Side-chain replacements in a minibinder for a Roadblock/LAMTOR2 domain protein

A phenylalanine, the only aromatic residue of the site, sits on a strand beside a helix in the target, a Roadblock/LAMTOR2 domain-containing protein from Chloroflexota.

Target sequence: MFSASQLLEMQEELHRLQASSPDIEATVLITMDGLMLTSTLPDASDEDRVSAMSASLLALAERISLDLGRGLLEQVFLRGADGDVLLMAVADKAVLGILSRREAKLGMLIYYMRRAAKELANFLD

Starting minibinder, 64 residues: SQLEIIIIFLDGPGALERGKKAMRRLREEVESAGLFKMDFRVYEIDGRLIIEIFIRERTEEDEN

Predicted complex (target, then binder):
Amino acid sequence: MFSASQLLEMQEELHRLQASSPDIEATVLITMDGLMLTSTLPDASDEDRVSAMSASLLALAERISLDLGRGLLEQVFLRGADGDVLLMAVADKAVLGILSRREAKLGMLIYYMRRAAKELANFLD
Amino acid sequence: SQLEIIIIFLDGPGALERGKKAMRRLREEVESAGLFKMDFRVYEIDGRLIIEIFIRERTEEDEN
């Protein structure tokens, strides 16, 4: 369980990540089971849909990880017609997600995400 | 139309061959109902295993 103070620190880091690039449309932090911890989603009604999608992607990644012999997941990238979704592991406790425009330069997004994930790991105990 | 998924893992011994086997198994499952086609690439770069997955709807041209 995370304290209110931890959740506030996590949300502040998501806002900093959101501000790193105009191509970042939303950021989310979820549990390894795909449940939303906090986000910068503009509409709270989207939280359930994004959580369900994230849980499905993480389940796929976990299944592959088992076949690999316990390979550690680093990132999942999904390219859709209307935009991209990037997920990045934060320690072994959470997943950082970005929803972005397709025009975004993935290398820069990954750089910003790694920086944010390092800071977020400090708050996850 | 086309869905692209890229999954990145830390590399490890035998990961390349096991990754290819996992993707062949997944392709069989995805294609089993005859509605979709799946292509994939599995490779190593800079200490990481990269898995790229491409899924699209099956067409009449796919039935050769």
């Amino acid at each position: 369980m995370f304290s209110a103070s931890q959740l506030l620190e996590m949300q502040e880091e998501l806002h900093r990540l959101q501000a790193s690039s105009p191509d970042i449309e939303a950021t989310v932090l979820i549990t390894m089971d795909g449940l939303m911890l906090t986000s910068t989603l503009p509409d709270a009604s989207d939280e359930d849909r994004v959580s369900a999608m994230s849980a499905s992607l993480l389940a796929l990644a976990e299944r592959i990880s088992l076949d690999l012999g316990r390979g550690l997941l680093e990132q999942v990238f999904l390219r859709g017609a209307d935009g991209d979704v990037l997920l990045m592991a934060v320690a072994d406790k959470a997943v950082l997600g970005i929803l972005s425009r397709r025009e975004a330069k993935l290398g820069m997004l990954i750089y910003y995400m790694r920086r944010a994930a390092k800071e977020l790991a400090n708050f996850l105990d | 139309s086309q869905l692209e998924i890229i999954i990145i893992f830390l590399d490890g011994p035998g990961a390349l061959e096991r990754g290819k086997k996992a993707m062949r198994r997944l392709r069989e499952e995805v294609e089993s109902a005859g509605l979709f086609k799946m292509d994939f690439r599995v490779y190593e770069i800079d200490g990481r295993l990269i898995i790229e997955i491409f899924i699209r709807e099956r067409t009449e041209e796919d039935e050769n």

All structures and outcomes here are computed, and none is confirmed by experiment. Each design makes one replacement in the best design so far, initially the starting sequence, and is compared with it. A replacement is carried forward only where stated.

Design 1. What does p.Ile6Thr do in the binder's first strand, where isoleucine shares a backbone hydrogen bond with target Phe77 and rests against it? Prediction: It is expected to hurt greatly, and no reliable complex emerges. Threonine keeps the branched shape, so the loss of nonpolar surface may be responsible.

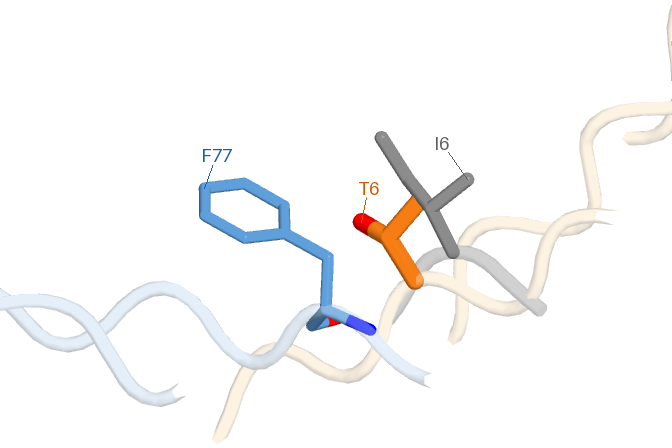
Binder p.Ile6Thr beside target Phe77, with the old side chain gray, the new one orange and the target blue. Each close-up shows one of several predicted models, with close polar atoms joined by dashes; a bond that most other predictions lack is treated as absent in the text.

Design 2. How does p.Glu4Lys fare on the same strand, where glutamate lies against target Arg79 and pairs with its backbone? Prediction: Affinity decreases sharply in the model, leaving the binder's placement uncertain. Lysine brings a positive charge near the arginine, and the two probably repel.

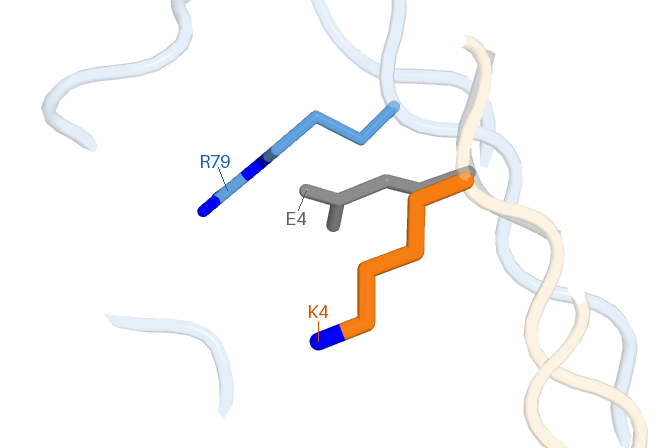
Binder p.Glu4Lys overlaid on the earlier pose, with target Arg79.

Design 3. What follows from p.Ile7Ser, at a first-strand position touching target Leu60 and Val76? Prediction: A large decrease in predicted affinity follows, with no dependable binding arrangement. Small, polar serine likely cannot fill the hydrophobic space between the target's helix and strand.

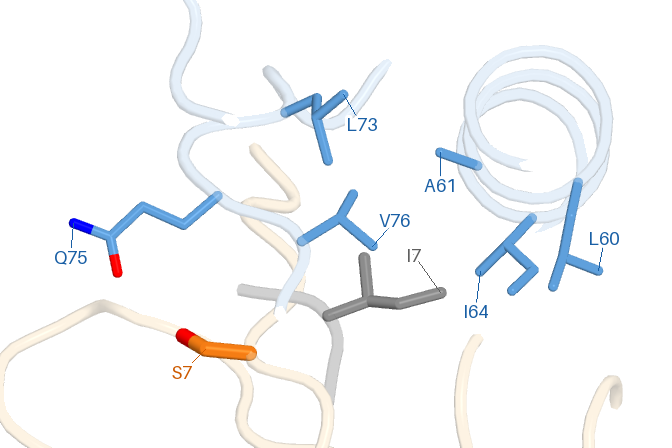
Binder p.Ile7Ser on the earlier pose, near target Leu60, Ile64 and Val76.

Design 4. Does p.Ile6Asp change matters where the binder's strand meets target Phe77? Prediction: It is expected to hurt severely, and the new contacts cannot be established. Like threonine, aspartate offers the ring less nonpolar surface than isoleucine, and its low strand propensity may add to the cost.

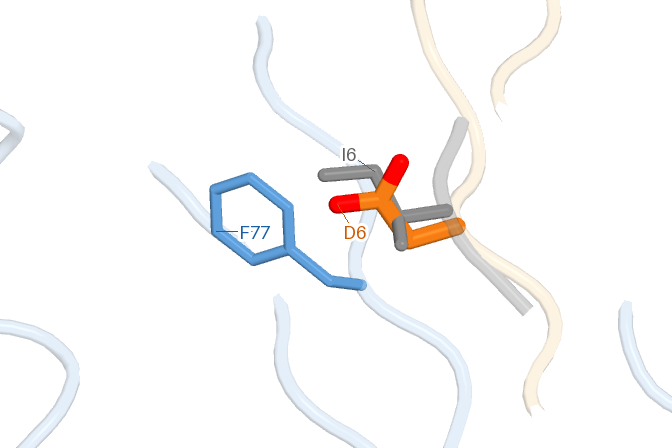
Binder p.Ile6Asp overlaid on the earlier pose, with target Phe77.

Design 5. What about p.Leu16Ala, in the binder's first helix, where leucine has no consistent contact with the target? Prediction: Computed affinity decreases steeply, and the complex becomes uncertain. Interface contacts do not explain this, though leucine might support the binder's own fold.

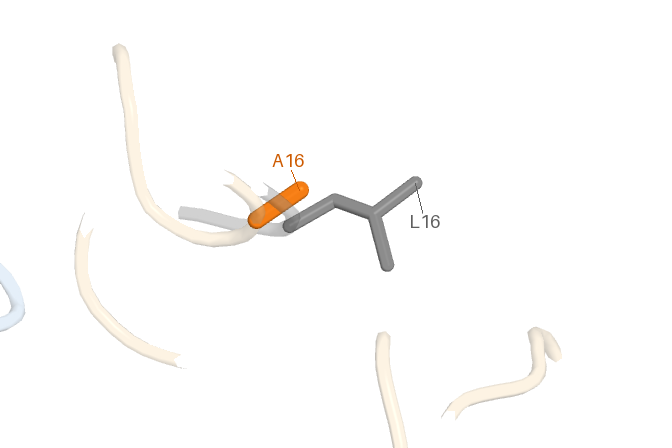
Binder p.Leu16Ala on the earlier pose, with no target residue close enough to show.

Design 6. What is the effect of p.Arg48His in the binder's third strand, where arginine forms a salt bridge with target Glu74 but also lies near the like-charged target Arg114? Prediction: It is expected to hurt badly, and the binder finds no clear position. Shorter, mostly neutral histidine probably gives up the salt bridge, which may outweigh any relief from repulsion.

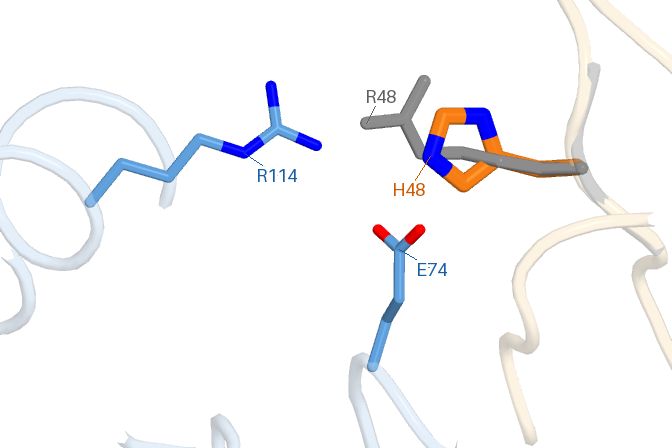
Binder p.Arg48His on the earlier pose, with target Glu74 and Arg114.

Design 7. How does p.Ala33Ser fare in a binder loop, at a residue without lasting target contact? Prediction: Modelled affinity decreases greatly, with no trustworthy complex. The contacts offer no explanation for so large an effect from an added hydroxyl.

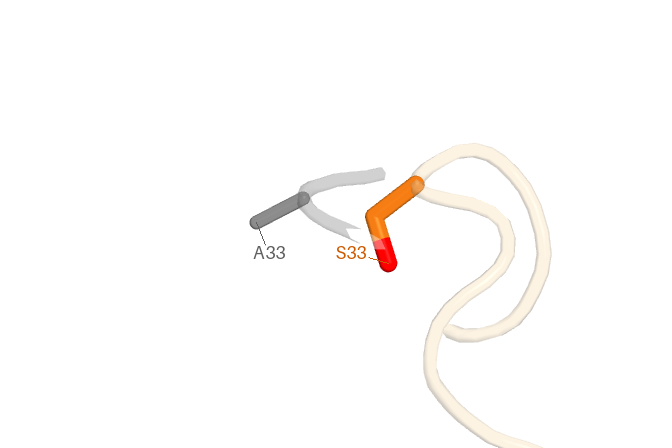
Binder p.Ala33Ser, with no target residue near enough to draw.

Design 8. What happens with p.Arg18His in the binder's first helix, where arginine touches target Asp67 and Leu68 and hydrogen-bonds to the latter's backbone? Prediction: The replacement is expected to hurt greatly, and the interface is left unresolved. Histidine may lack the reach and charge that suit this end of the target's helix.

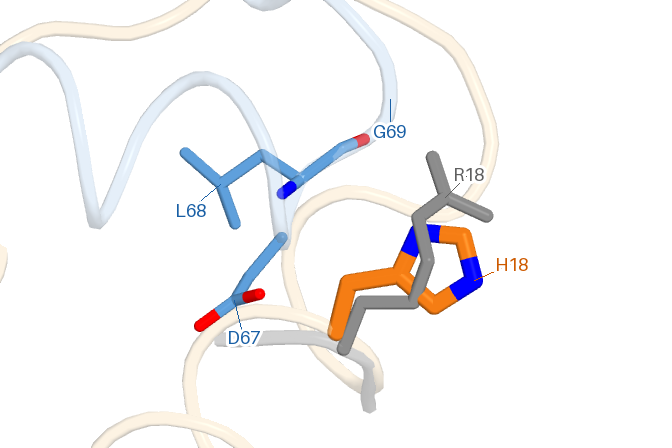
Binder p.Arg18His on the earlier pose, with target Asp67, Leu68 and Gly69.

Design 9. What does p.Ile8Asn do in the first strand, where isoleucine pairs with the backbone of target Glu74 and Gln75 and leans on Gln75? Prediction: A steep decrease in computed affinity results, without a credible bound structure. Asparagine favors strands much less than a beta-branched residue does, which could loosen the pairing.

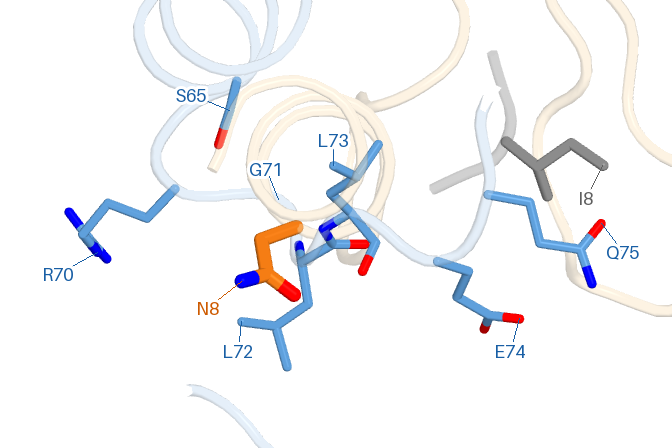
Binder p.Ile8Asn on the earlier pose, near target Leu73, Glu74 and Gln75.

Design 10. How does p.Arg18Leu affect the helix position that meets target Asp67 and Leu68? Prediction: Predicted affinity decreases sharply, and the binder's placement is unreliable. Leucine's side chain cannot donate a hydrogen bond. Together with the histidine result, this suggests a need for a long, charged donor.

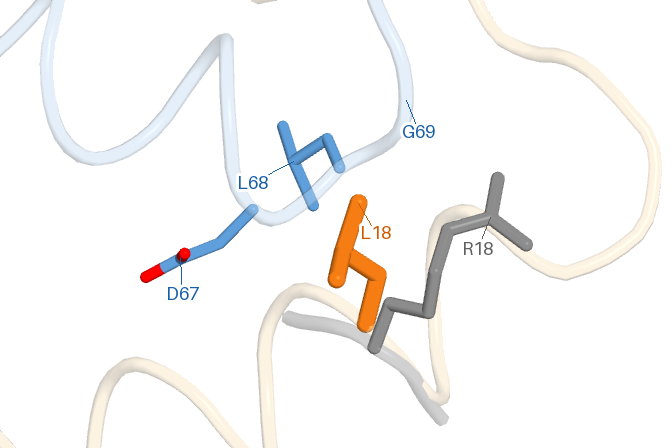
Binder p.Arg18Leu on the earlier pose, with target Asp67, Leu68 and Gly69.

Design 11. What comes of p.Phe9Trp, where the first strand sets a ring among target Ile64, Ser65, Leu68, Leu72 and Leu73? Prediction: It is expected to hurt severely, and no well-defined complex forms in the model. The larger indole is probably too bulky for this pocket.

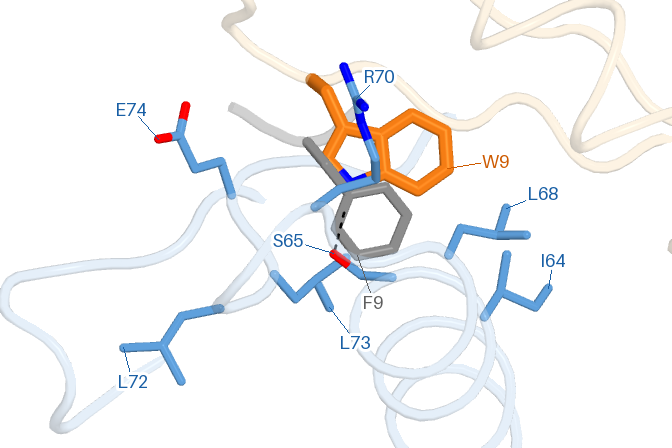
Binder p.Phe9Trp among target Ile64, Ser65, Leu68, Leu72 and Leu73.

Design 12. What about p.Ile5Trp, at a first-strand residue resting on target Leu78? Prediction: Modelled affinity decreases by a wide margin, and the new contacts are uncertain. Tryptophan may crowd the target and push the paired strands apart.

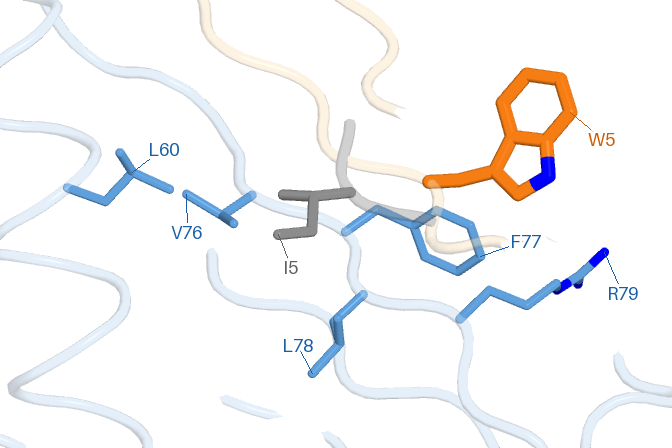
Binder p.Ile5Trp on the earlier pose, near target Leu60, Val76 and Leu78.

Design 13. How does p.Arg48Tyr fare where the binder's third strand makes its salt bridge to target Glu74? Prediction: Tyrosine is expected to hurt greatly, leaving no settled binding geometry. As with histidine, the missing positive charge is a plausible cause.

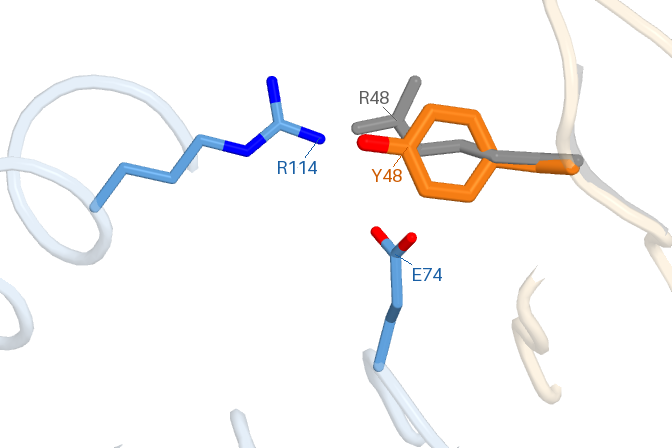
Binder p.Arg48Tyr on the earlier pose, with target Glu74 and Arg114.

Design 14. What does p.Leu10Arg do late in the first strand, where leucine touches target Leu72 and Glu74 and shares a backbone hydrogen bond with Leu72? Prediction: Predicted affinity increases, and this becomes the best design so far. Arginine keeps both interactions with Leu72 and forms a salt bridge with Glu74, while binder Ile7 gains contact with target Ala61. Its long stem likely stands in for leucine as its tip complements the acid. The replacement is carried forward.

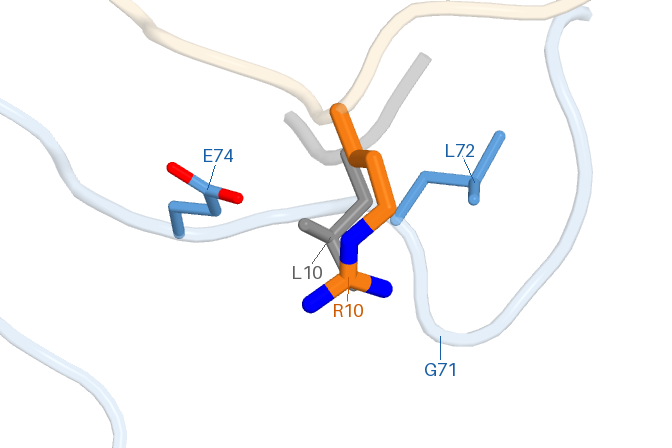
Binder p.Leu10Arg with target Gly71, Leu72 and Glu74.

Design 15. What follows from p.Ile7Phe, at the strand position now touching target Leu60, Ala61 and Val76? Prediction: It is expected to help, and it joins p.Leu10Arg in the best design so far. The ring keeps those neighbors and also reaches target Ile64. Binder Phe9 gains contact with target Ala61, and binder Arg18 regains its packing against target Asp67. Phenylalanine probably fills the hydrophobic space more completely, consistent with the loss predicted for serine.

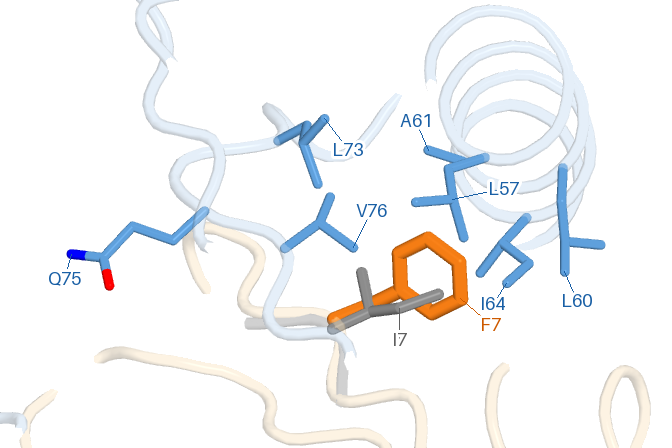
Binder p.Ile7Phe among target Leu60, Ala61, Ile64 and Val76.

Design 16. How does p.Phe9Leu affect the strand residue nestled among target Ala61, Ile64, Ser65, Leu68, Leu72 and Leu73? Prediction: Computed affinity decreases greatly. Leucine retains only Leu68, Leu72 and Leu73. Binder Arg10 adds packing against target Glu74, but binder Arg18 loses its packing against target Asp67. With tryptophan also disfavored, the pocket appears matched to the size and shape of phenylalanine.

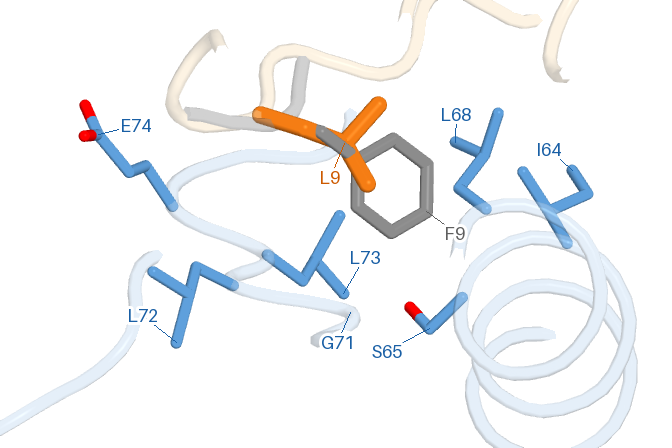
Binder p.Phe9Leu among target Ile64, Ser65, Leu68, Leu72 and Leu73.

Design 17. What happens with p.Leu26Glu in the binder's first helix, where leucine sits against target Leu60? Prediction: This replacement is expected to hurt. Glutamate trades that contact for a salt bridge with target Arg63. The ion pair apparently does not repay the lost hydrophobic packing.

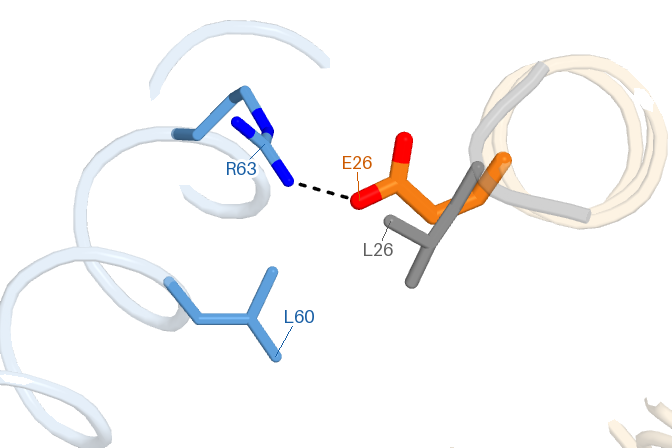
Binder p.Leu26Glu with target Leu60 and Arg63.

Design 18. What is the effect of p.Ile8Thr, where the binder's strand pairs with target Glu74 and Gln75 and packs against Gln75? Prediction: Predicted affinity is essentially unchanged, and isoleucine stays. Threonine preserves these contacts, and binder Arg18 adds a hydrogen bond to the backbone of target Asp67. Beta-branching may explain why threonine fares better than asparagine, although asparagine is assessed without Phe7 and Arg10 in the binder.

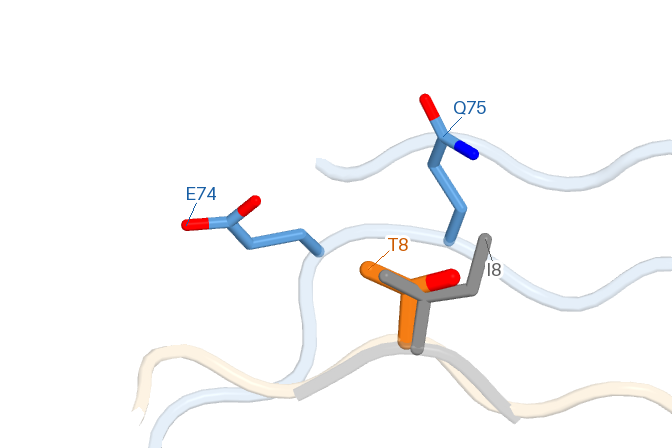
Binder p.Ile8Thr with target Glu74 and Gln75.

The best design overall is design 15, p.Ile7Phe/p.Leu10Arg. Its predicted affinity is far above that of the start, and its interface is modelled with confidence.

Final sequence: SQLEIIFIFRDGPGALERGKKAMRRLREEVESAGLFKMDFRVYEIDGRLIIEIFIRERTEEDEN

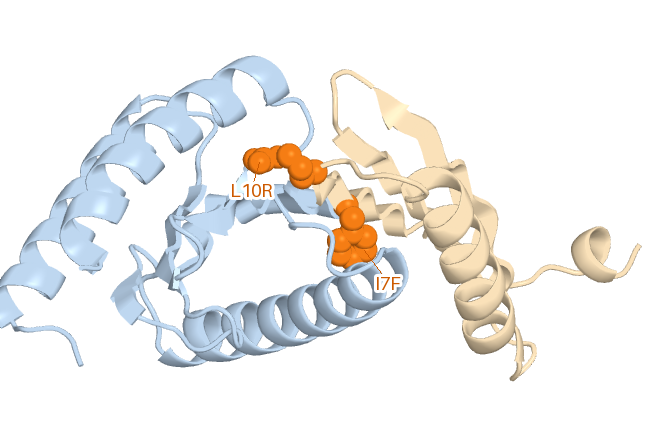
The whole final complex, with the target pale blue, the binder pale orange and the side chains of p.Ile7Phe/p.Leu10Arg as orange spheres.

Against this target, the predictions favor a binder strand whose positions 4, 6, 8 and 10 pair with the target backbone from Arg79 to Leu72. Phenylalanines at binder positions 7 and 9 fill the space between the target's helix and strand, flanked by aliphatic residues at 3, 5 and 26. Binder Ile6 covers target Phe77, while position 8 accepts either isoleucine or threonine.

Around this core, the predictions favor complementary charges: binder Arg10 and Arg48 by target Glu74, binder Arg18 by target Asp67 and the Leu68 backbone, and binder Glu4 by target Arg79. In the binder, they disfavor polar replacements at 6, 7 and 26, tryptophan at 5 or 9, leucine at 9, asparagine at 8, lysine at 4, and loss of arginine at 18 or 48. They also favor keeping binder Leu16 and Ala33, although neither makes steady contact with the target.